Tuning an antibody against a winged-helix family response regulator

A phenylalanine on one of the target's helices marks this site, with methionines nearby, a loop on one side and a run of acidic residues on the other. The target is a two-component transcriptional regulator of the winged helix family from Candidatus Woesebacteria, possibly just one domain of it, and the binder is an antibody Fv. All structures and binding effects described here are computed predictions, and none has been measured.

Target sequence: MKKVLVVDDDPDLQKIYSEKLTASGYETLLAPDATQALYLAKNNKPDLILLDIMLPPGANGFDVYEELQKDDDLKNIPVIVFTNLDTEKDMAEQMGIKDYIIKAELTPAQIVERVKEKIGS

Starting antibody: VH: QVKLVQSGAEVKKPGASVKVSCKASGYIFQVSAHAWVRQAPGQGLEWIGEIDLFYRTINYAQKFQGRATMTADTSTSTVYMELSSLRSEDTAVYYCARGRRIAIAMEVWGQGTTVTVSS VL: DIQMTQSPSSLSASVGDRVTITCQASQDIDDYLNWYQQKPGKAPKLLIYYADILESGVPSRFSGSGSGTDYTFTISSLQPEDIATYYCQQYEDYPVTFGGGTKVEIK

In silico complex, binder last:
Amino acid sequence: MKKVLVVDDDPDLQKIYSEKLTASGYETLLAPDATQALYLAKNNKPDLILLDIMLPPGANGFDVYEELQKDDDLKNIPVIVFTNLDTEKDMAEQMGIKDYIIKAELTPAQIVERVKEKIGS
Amino acid sequence: QVKLVQSGAEVKKPGASVKVSCKASGYIFQVSAHAWVRQAPGQGLEWIGEIDLFYRTINYAQKFQGRATMTADTSTSTVYMELSSLRSEDTAVYYCARGRRIAIAMEVWGQGTTVTVSS
Amino acid sequence: DIQMTQSPSSLSASVGDRVTITCQASQDIDDYLNWYQQKPGKAPKLLIYYADILESGVPSRFSGSGSGTDYTFTISSLQPEDIATYYCQQYEDYPVTFGGGTKVEIK
Repeated sequence: MKKVLVVDDDPDLQKIYSEKLTASGYETLLAPDATQALYLAKNNKPDLILLDIMLPPGANGFDVYEELQKDDDLKNIPVIVFTNLDTEKDMAEQMGIKDYIIKAELTPAQIVERVKEKIGS
Repeated sequence: QVKLVQSGAEVKKPGASVKVSCKASGYIFQVSAHAWVRQAPGQGLEWIGEIDLFYRTINYAQKFQGRATMTADTSTSTVYMELSSLRSEDTAVYYCARGRRIAIAMEVWGQGTTVTVSS
Repeated sequence: DIQMTQSPSSLSASVGDRVTITCQASQDIDDYLNWYQQKPGKAPKLLIYYADILESGVPSRFSGSGSGTDYTFTISSLQPEDIATYYCQQYEDYPVTFGGGTKVEIK
């Protein structure tokens, strides 16, 4: 069973993604902030990470991405980045992040289809 | 590789201002935070402030509030710190450093800029 | 402001000795404490962050421990290249503050 780590501080979105990913045959891990995201990634080695950029104050999703790239065991895990703004998209592209989603443009179901395209079911 | 290169040494008279530059390379400048720290001769490290380009926040130590001004130029990947109304006790080496938010630390430091204030 | 009291201000030890440096914060800093090494004429170098995590490339003879207000930095077997001044620094709250430093010398 493939594992998807969802990093988002909104409990309602976490619930929606957990339900839809589980219904699609994935094991779902939920992290509300950067610290928990890195802990769960290290201990579980998920097959894909859905990563919100805007997280609780302190560290943001770009900080999480940078830390993943520094770890040889984690740097090759596919990451799909959630953005709310065009400026976050530009920053993601400059960091070499090819898989990004503007949240307002896609439904949760469409986002789950992106996960399937990236790692299969 | 992450690198910070600072401008050269400065000699100033009391009452003048100095502006130190810190050019960054090897990382995405606009998602980063940068700190300024100084060290007077024979003394310890003293934090001046931090500019966070992602959150667009600036924090100064109270001692420097009103005298220090930090700015950045994203087109040249350069942060600046200007210190006005210089006094002899402002004689120090001034360092810039890149903050790593996950580590909550200053992970990469510039080489330092010596500022000498003498009458 | 959170005050960092670092002890001792200086020490001398022999090669191979265990060296211990302490920092006490004026309030709980929740392990948001870093240790830096500064060699003469050089910029500081991050060794340890979050109280006990070694920065990449830092030799394992360096370690950090502690919690709350009391933190300890240890060099398990002092080497000649470890001659430096060591600083603790808290990042729990603004303004960021450093300890006064500990100058380590070889006998």

Heavy-chain residues carry the prefix H:, light-chain residues L:, and target residues none. Numbering is sequential along each chain and follows no antibody scheme.

The starting interface is built from the heavy-chain loops. H:Val31 and H:Phe54 meet that phenylalanine, Phe62, and the nearby Met91, while CDR-H3 faces Asp63, Glu66, Glu67 and Lys70. Each variant is made from the current lead, initially this starting design, and compared with it.

With H:F54T/H:Y55N, predicted binding is much weaker. In the lead, H:Phe54 of CDR-H2 lies against Ile53, Met54, Asn60, Phe62 and Met91, while H:Tyr55 only grazes Gly58, Ala59 and Asn60. The variant cannot be placed reliably, so its contacts are unknown. Threonine probably leaves the hydrophobic patch underfilled, but either mutation could be responsible.

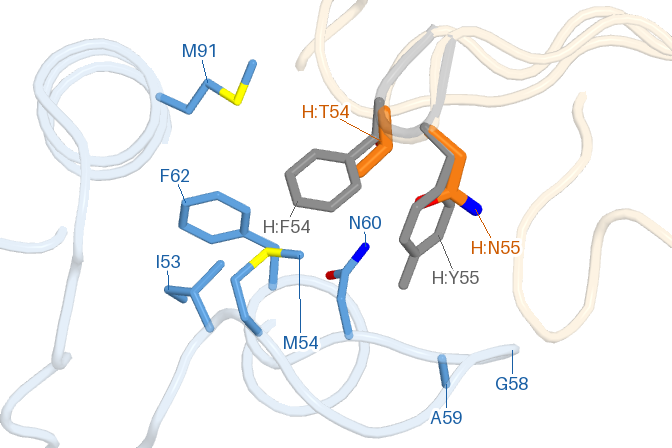
H:F54T/H:Y55N overlaid on the lead's pose near Met54, Asn60, Phe62 and Met91, with old side chains gray, new ones orange and target residues blue. Here and below, any dashes link polar atoms that lie close in one sampled model; the discussion ignores those that don't recur across predictions.

H:Y55R alone is predicted to be highly damaging, and it too has no dependable binding geometry. The tyrosine's light contact with Gly58, Ala59 and Asn60 hardly explains so large a loss. Perhaps a flat ring suits this uncharged loop better than a flexible, charged side chain does.

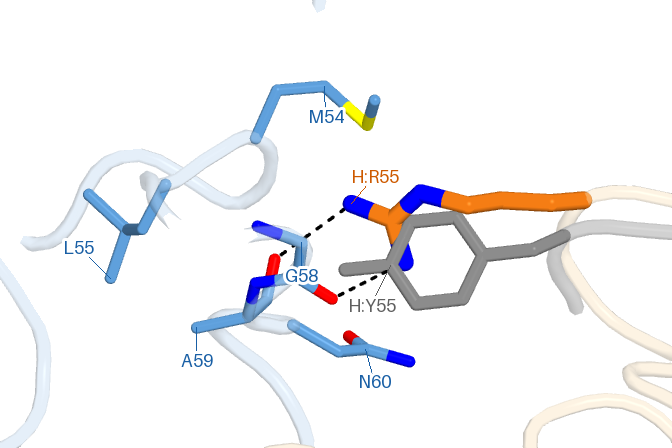
H:Y55R beside Met54, Leu55, Gly58, Ala59 and Asn60.

The triple variant H:I28W/H:V31M/H:R101Q also has far weaker predicted binding. In CDR-H1, H:Ile28 rests against Gln94 and Met95, and H:Val31 against Phe62 and Met91. In CDR-H3, H:Arg101 touches Ala59 and forms a salt bridge with Asp63. Larger CDR-H1 side chains may crowd the surface, and glutamine lacks the charge, but the uncertain model cannot separate these effects.

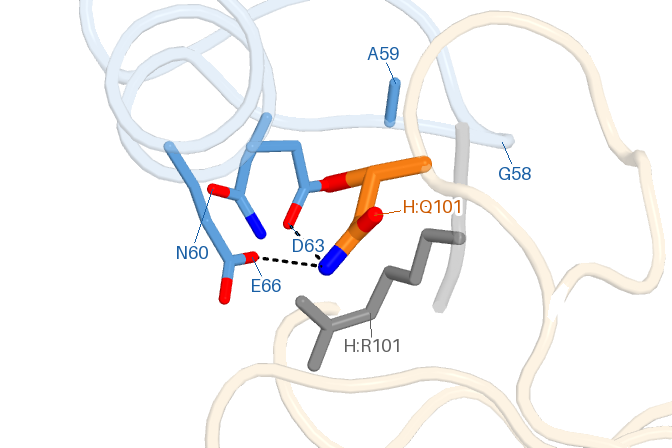
H:R101Q with Gly58, Ala59, Asn60, Asp63 and Glu66.

H:Y55L/H:R98N weakens predicted binding sharply. Leucine removes the ring beside the target loop, and asparagine cannot reproduce the salt bridge from H:Arg98 in CDR-H3 to Glu66. Both are plausible costs, though no trustworthy complex emerges to show which matters more.

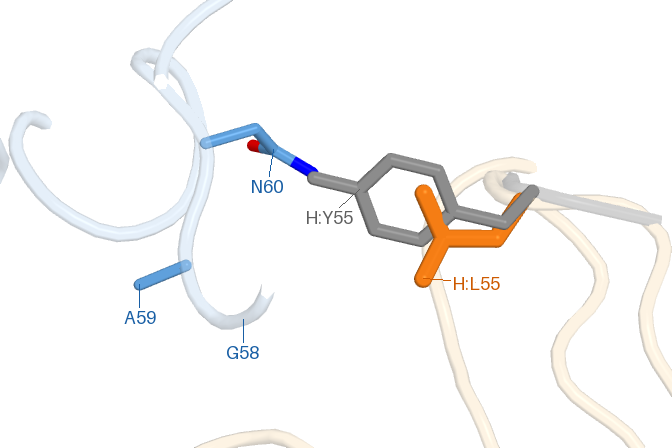
H:Y55L overlaid on the lead's pose next to Gly58, Ala59 and Asn60.

For H:V31Y/H:Y55L/H:I102L, the prediction is again much weaker binding. Besides losing H:Tyr55, this variant puts a large ring where valine meets Phe62 and Met91, and reshapes H:Ile102, the CDR-H3 residue lying against Leu38, Asp63 and Glu67. Hydrophobic character is broadly kept, so shape may be the problem, but the new contacts are unresolved.

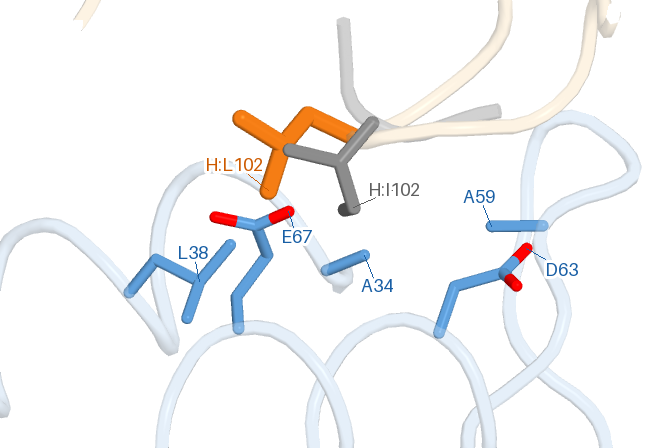
H:I102L among Ala34, Leu38, Ala59, Asp63 and Glu67.

H:R101K/H:E107D is predicted to be damaging, though less severely. In the lead these CDR-H3 positions form salt bridges with Asp63 and Lys70, respectively. Both mutations keep the charge while shortening the reach, which could disturb the pairing. With the placement uncertain, neither can be singled out.

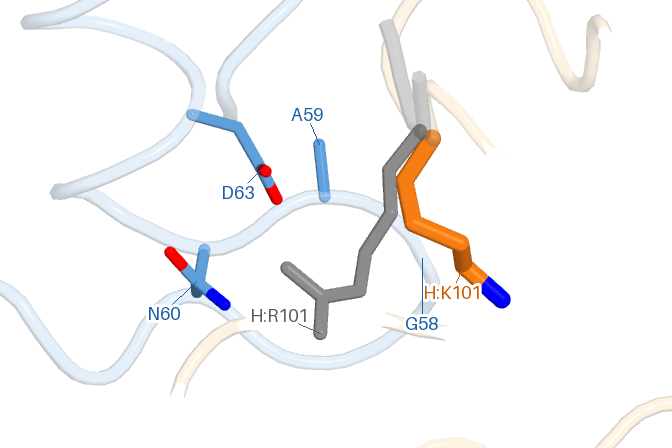
H:R101K near Gly58, Ala59, Asn60 and Asp63.

Predicted binding falls steeply with H:Y55W/H:E107I. Tryptophan keeps an aromatic ring by the target loop but is bulkier and lacks the hydroxyl, while isoleucine removes the charge that pairs with Lys70. The model settles on no reliable arrangement, leaving both explanations open.

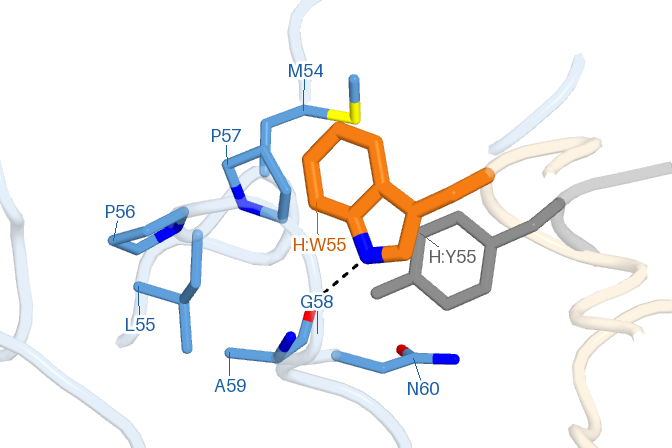
H:Y55W alongside the target loop from Met54 to Asn60.

H:Q30N/H:F54V/H:I102Y is predicted to be very damaging. H:Gln30 in CDR-H1 touches Met91 and hydrogen-bonds to Gln94, a partner the shorter asparagine might not reach. Valine offers the Phe62 patch much less surface than phenylalanine, and tyrosine adds bulk near Leu38. These remain inferences, since the variant has no credible docked structure.

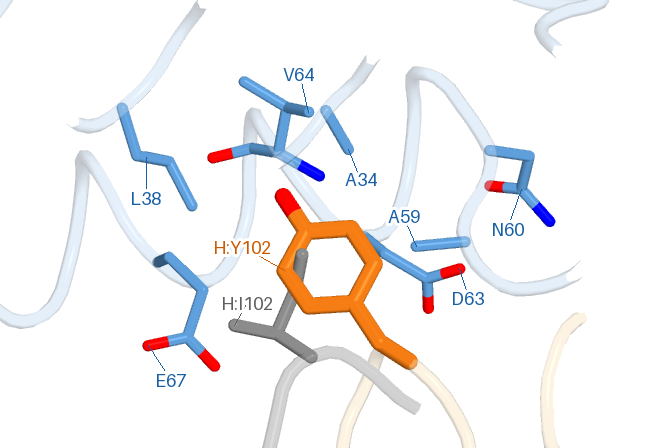
H:I102Y overlaid on the lead's pose near Ala34, Leu38, Asp63, Val64 and Glu67.

Combining H:I28K/H:I102T gives far weaker predicted binding. Two isoleucines, one against Gln94 and Met95 and the other against Leu38, Asp63 and Glu67, give way to more polar residues. Lost hydrophobic contact is a reasonable guess, although the resulting interface is too uncertain to read.

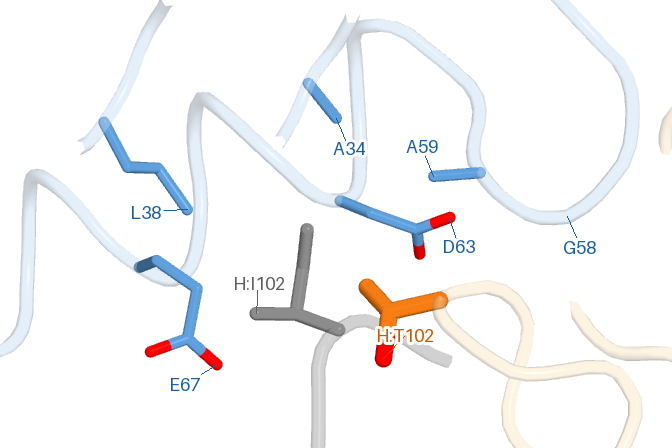
H:I102T with Ala34, Leu38, Ala59, Asp63 and Glu67.

On its own, H:I102Y is predicted to be strongly damaging, so it could account for the loss in the earlier triple variant that contains it. No reliable complex is obtained. The space between Leu38 and the acidic helix probably fits a compact, branched side chain better than a long ring.

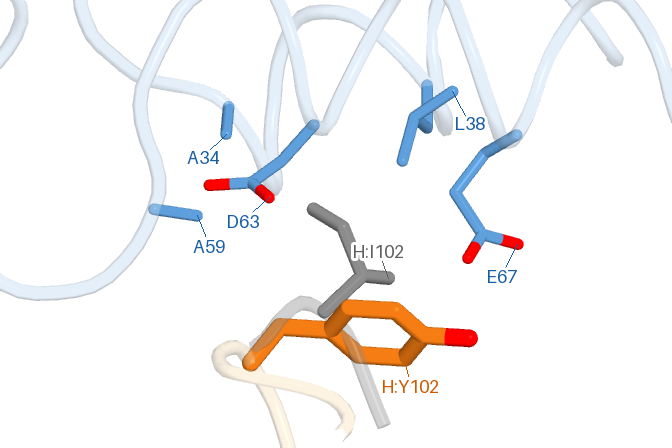
H:I102Y overlaid on the lead's pose between Ala34, Leu38, Ala59, Asp63 and Glu67.

With H:I28V, predicted binding is stronger, and this variant becomes the current lead. Valine touches Gln94 and Met95 just as isoleucine does, so the contacts do not explain the gain. A slightly smaller hydrophobic residue may sit more comfortably here, which is compatible with the losses in variants carrying tryptophan or lysine.

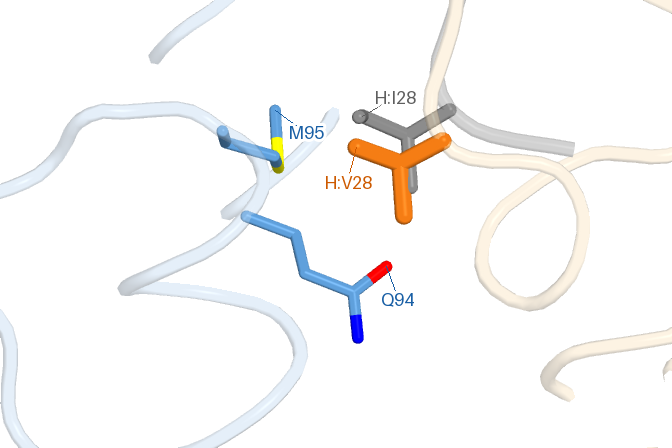
H:I28V against Gln94 and Met95.

H:G99V/H:R101K is predicted to be advantageous, and both mutations join H:I28V in the lead. Neither glycine nor valine at H:99 makes steady contact with the target. H:Lys101 gives up the arginine's salt bridge to Asp63 and lies against Gly58 and Ala59. Elsewhere, the H:Val31 backbone gains a hydrogen bond to Asn60, while H:Tyr55 now touches Met54 and hydrogen-bonds to the Leu55 backbone.

The antibody seems to settle more closely onto the target loop, perhaps because valine restricts CDR-H3, though neither mutation is tested alone. H:R101K also appears in an earlier variant with weaker predicted binding, so its accompanying mutations evidently matter.

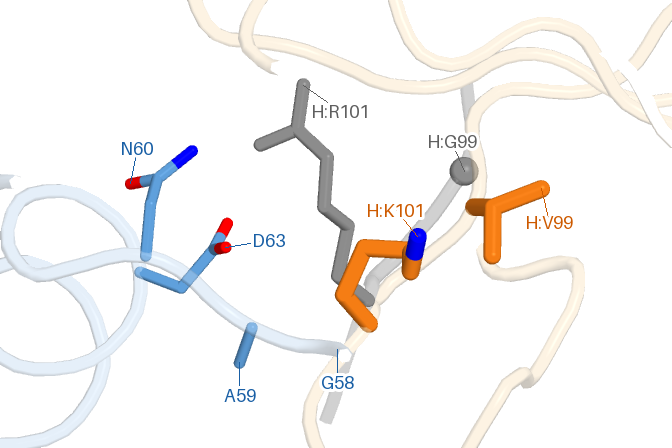
H:G99V/H:R101K, with target residues Gly58, Ala59, Asn60 and Asp63.

Adding H:A33S/L:Y32R/L:I53E makes predicted binding stronger again, and all three are carried forward. The positions lie in CDR-H1, CDR-L1 and CDR-L2, respectively, and none holds a steady target contact before or after. Effects on loop shape or charge distribution are possible, but the contacts reveal no cause and credit no single mutation.

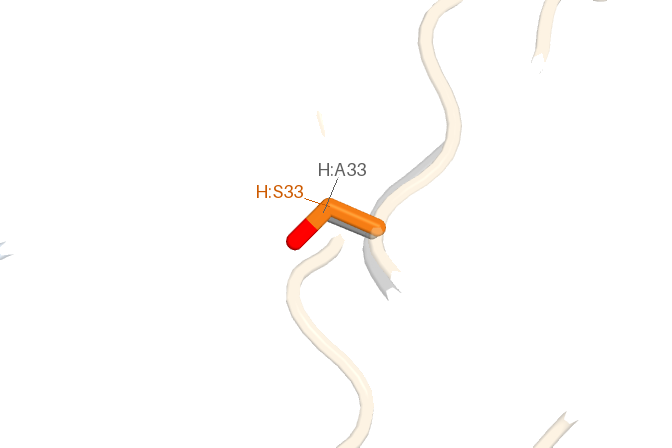
H:A33S, with no target residue close enough to be drawn.

H:E107D, now tested alone, gives weaker predicted binding and is not kept. Aspartate preserves the salt bridge with Lys70, but H:Arg98 loses its bridge to Glu66 and ends up near the like-charged Lys70. New contacts from H:Arg100 to Glu67 and from H:Ile102 to Asp63 apparently do not compensate. The shorter acid may shift the whole charge network, which could also contribute to the earlier H:R101K/H:E107D result.

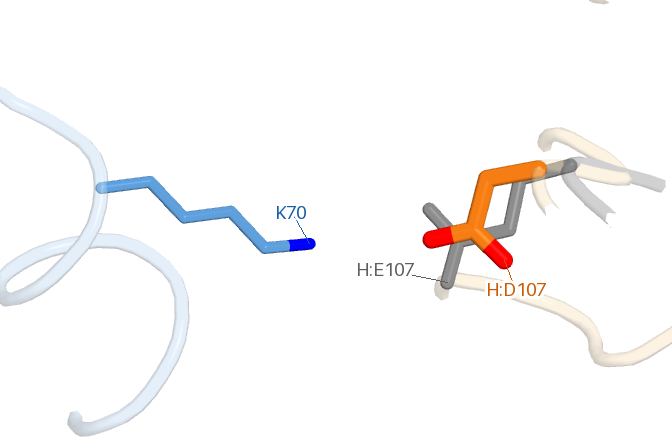
H:E107D with Lys70.

H:D52L is predicted to be severely damaging, and the lead stands. This CDR-H2 aspartate only brushes Gly58, whereas leucine makes fuller contact with it, so the contacts do not account for the loss. The aspartate may help shape the loop that presents H:Phe54 and H:Tyr55.

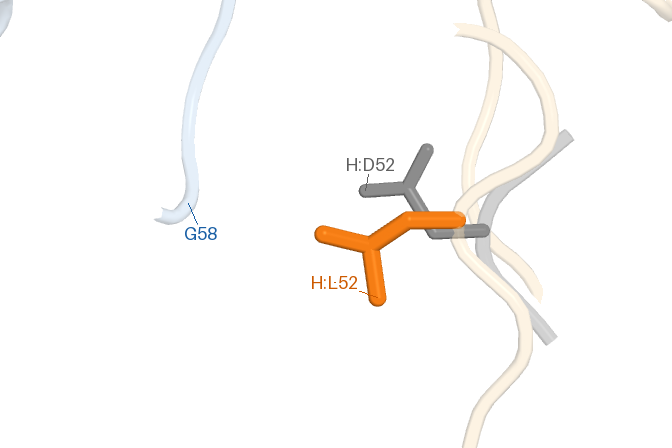
H:D52L next to Gly58.

The best design overall carries H:I28V/H:A33S/H:G99V/H:R101K/L:Y32R/L:I53E. Its predicted binding is much stronger than that of the starting antibody, and its interface is modelled with confidence.

Final antibody: VH: QVKLVQSGAEVKKPGASVKVSCKASGYVFQVSSHAWVRQAPGQGLEWIGEIDLFYRTINYAQKFQGRATMTADTSTSTVYMELSSLRSEDTAVYYCARVRKIAIAMEVWGQGTTVTVSS VL: DIQMTQSPSSLSASVGDRVTITCQASQDIDDRLNWYQQKPGKAPKLLIYYADELESGVPSRFSGSGSGTDYTFTISSLQPEDIATYYCQQYEDYPVTFGGGTKVEIK

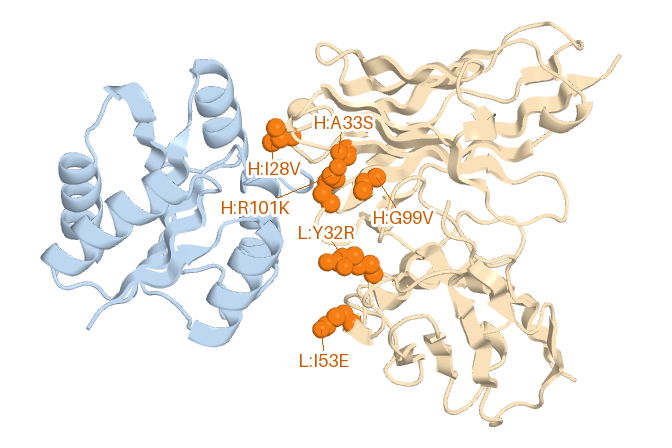
The final complex, with the target pale blue, the antibody pale orange and side chains that differ from the start shown as orange spheres.

Against this target, the predictions favor an aromatic pair in CDR-H2. H:Phe54 covers the patch around Phe62 and Met91, while H:Tyr55 lies along Met54, Pro56 and Asn60 and hydrogen-bonds to the backbones of Leu55 and Ala59. Compact hydrophobic residues suit the surrounding positions: valine at H:28 by Met95, valine at H:31 by Phe62, and isoleucine at H:102 by Leu38. H:Gln30 adds a hydrogen bond to Gln94.

On the charged helix, the favored design pairs H:Arg98 with Glu66, H:Arg100 with Glu67 and a full-length glutamate at H:107 with Lys70. Lysine at H:101, in the company of H:Val99, touches Gly58, Ala59 and Asp63 without needing a salt bridge.

The clearest changes to avoid, each predicted to weaken binding by itself, are arginine at H:55, tyrosine at H:102, aspartate at H:107 and leucine at H:52. Shrinking H:Phe54 or enlarging the CDR-H1 valines also looks unfavorable, though that evidence comes only from combined mutations. The predicted gains come from modest changes at the contacts and from substitutions away from them, with the aromatic pair left intact.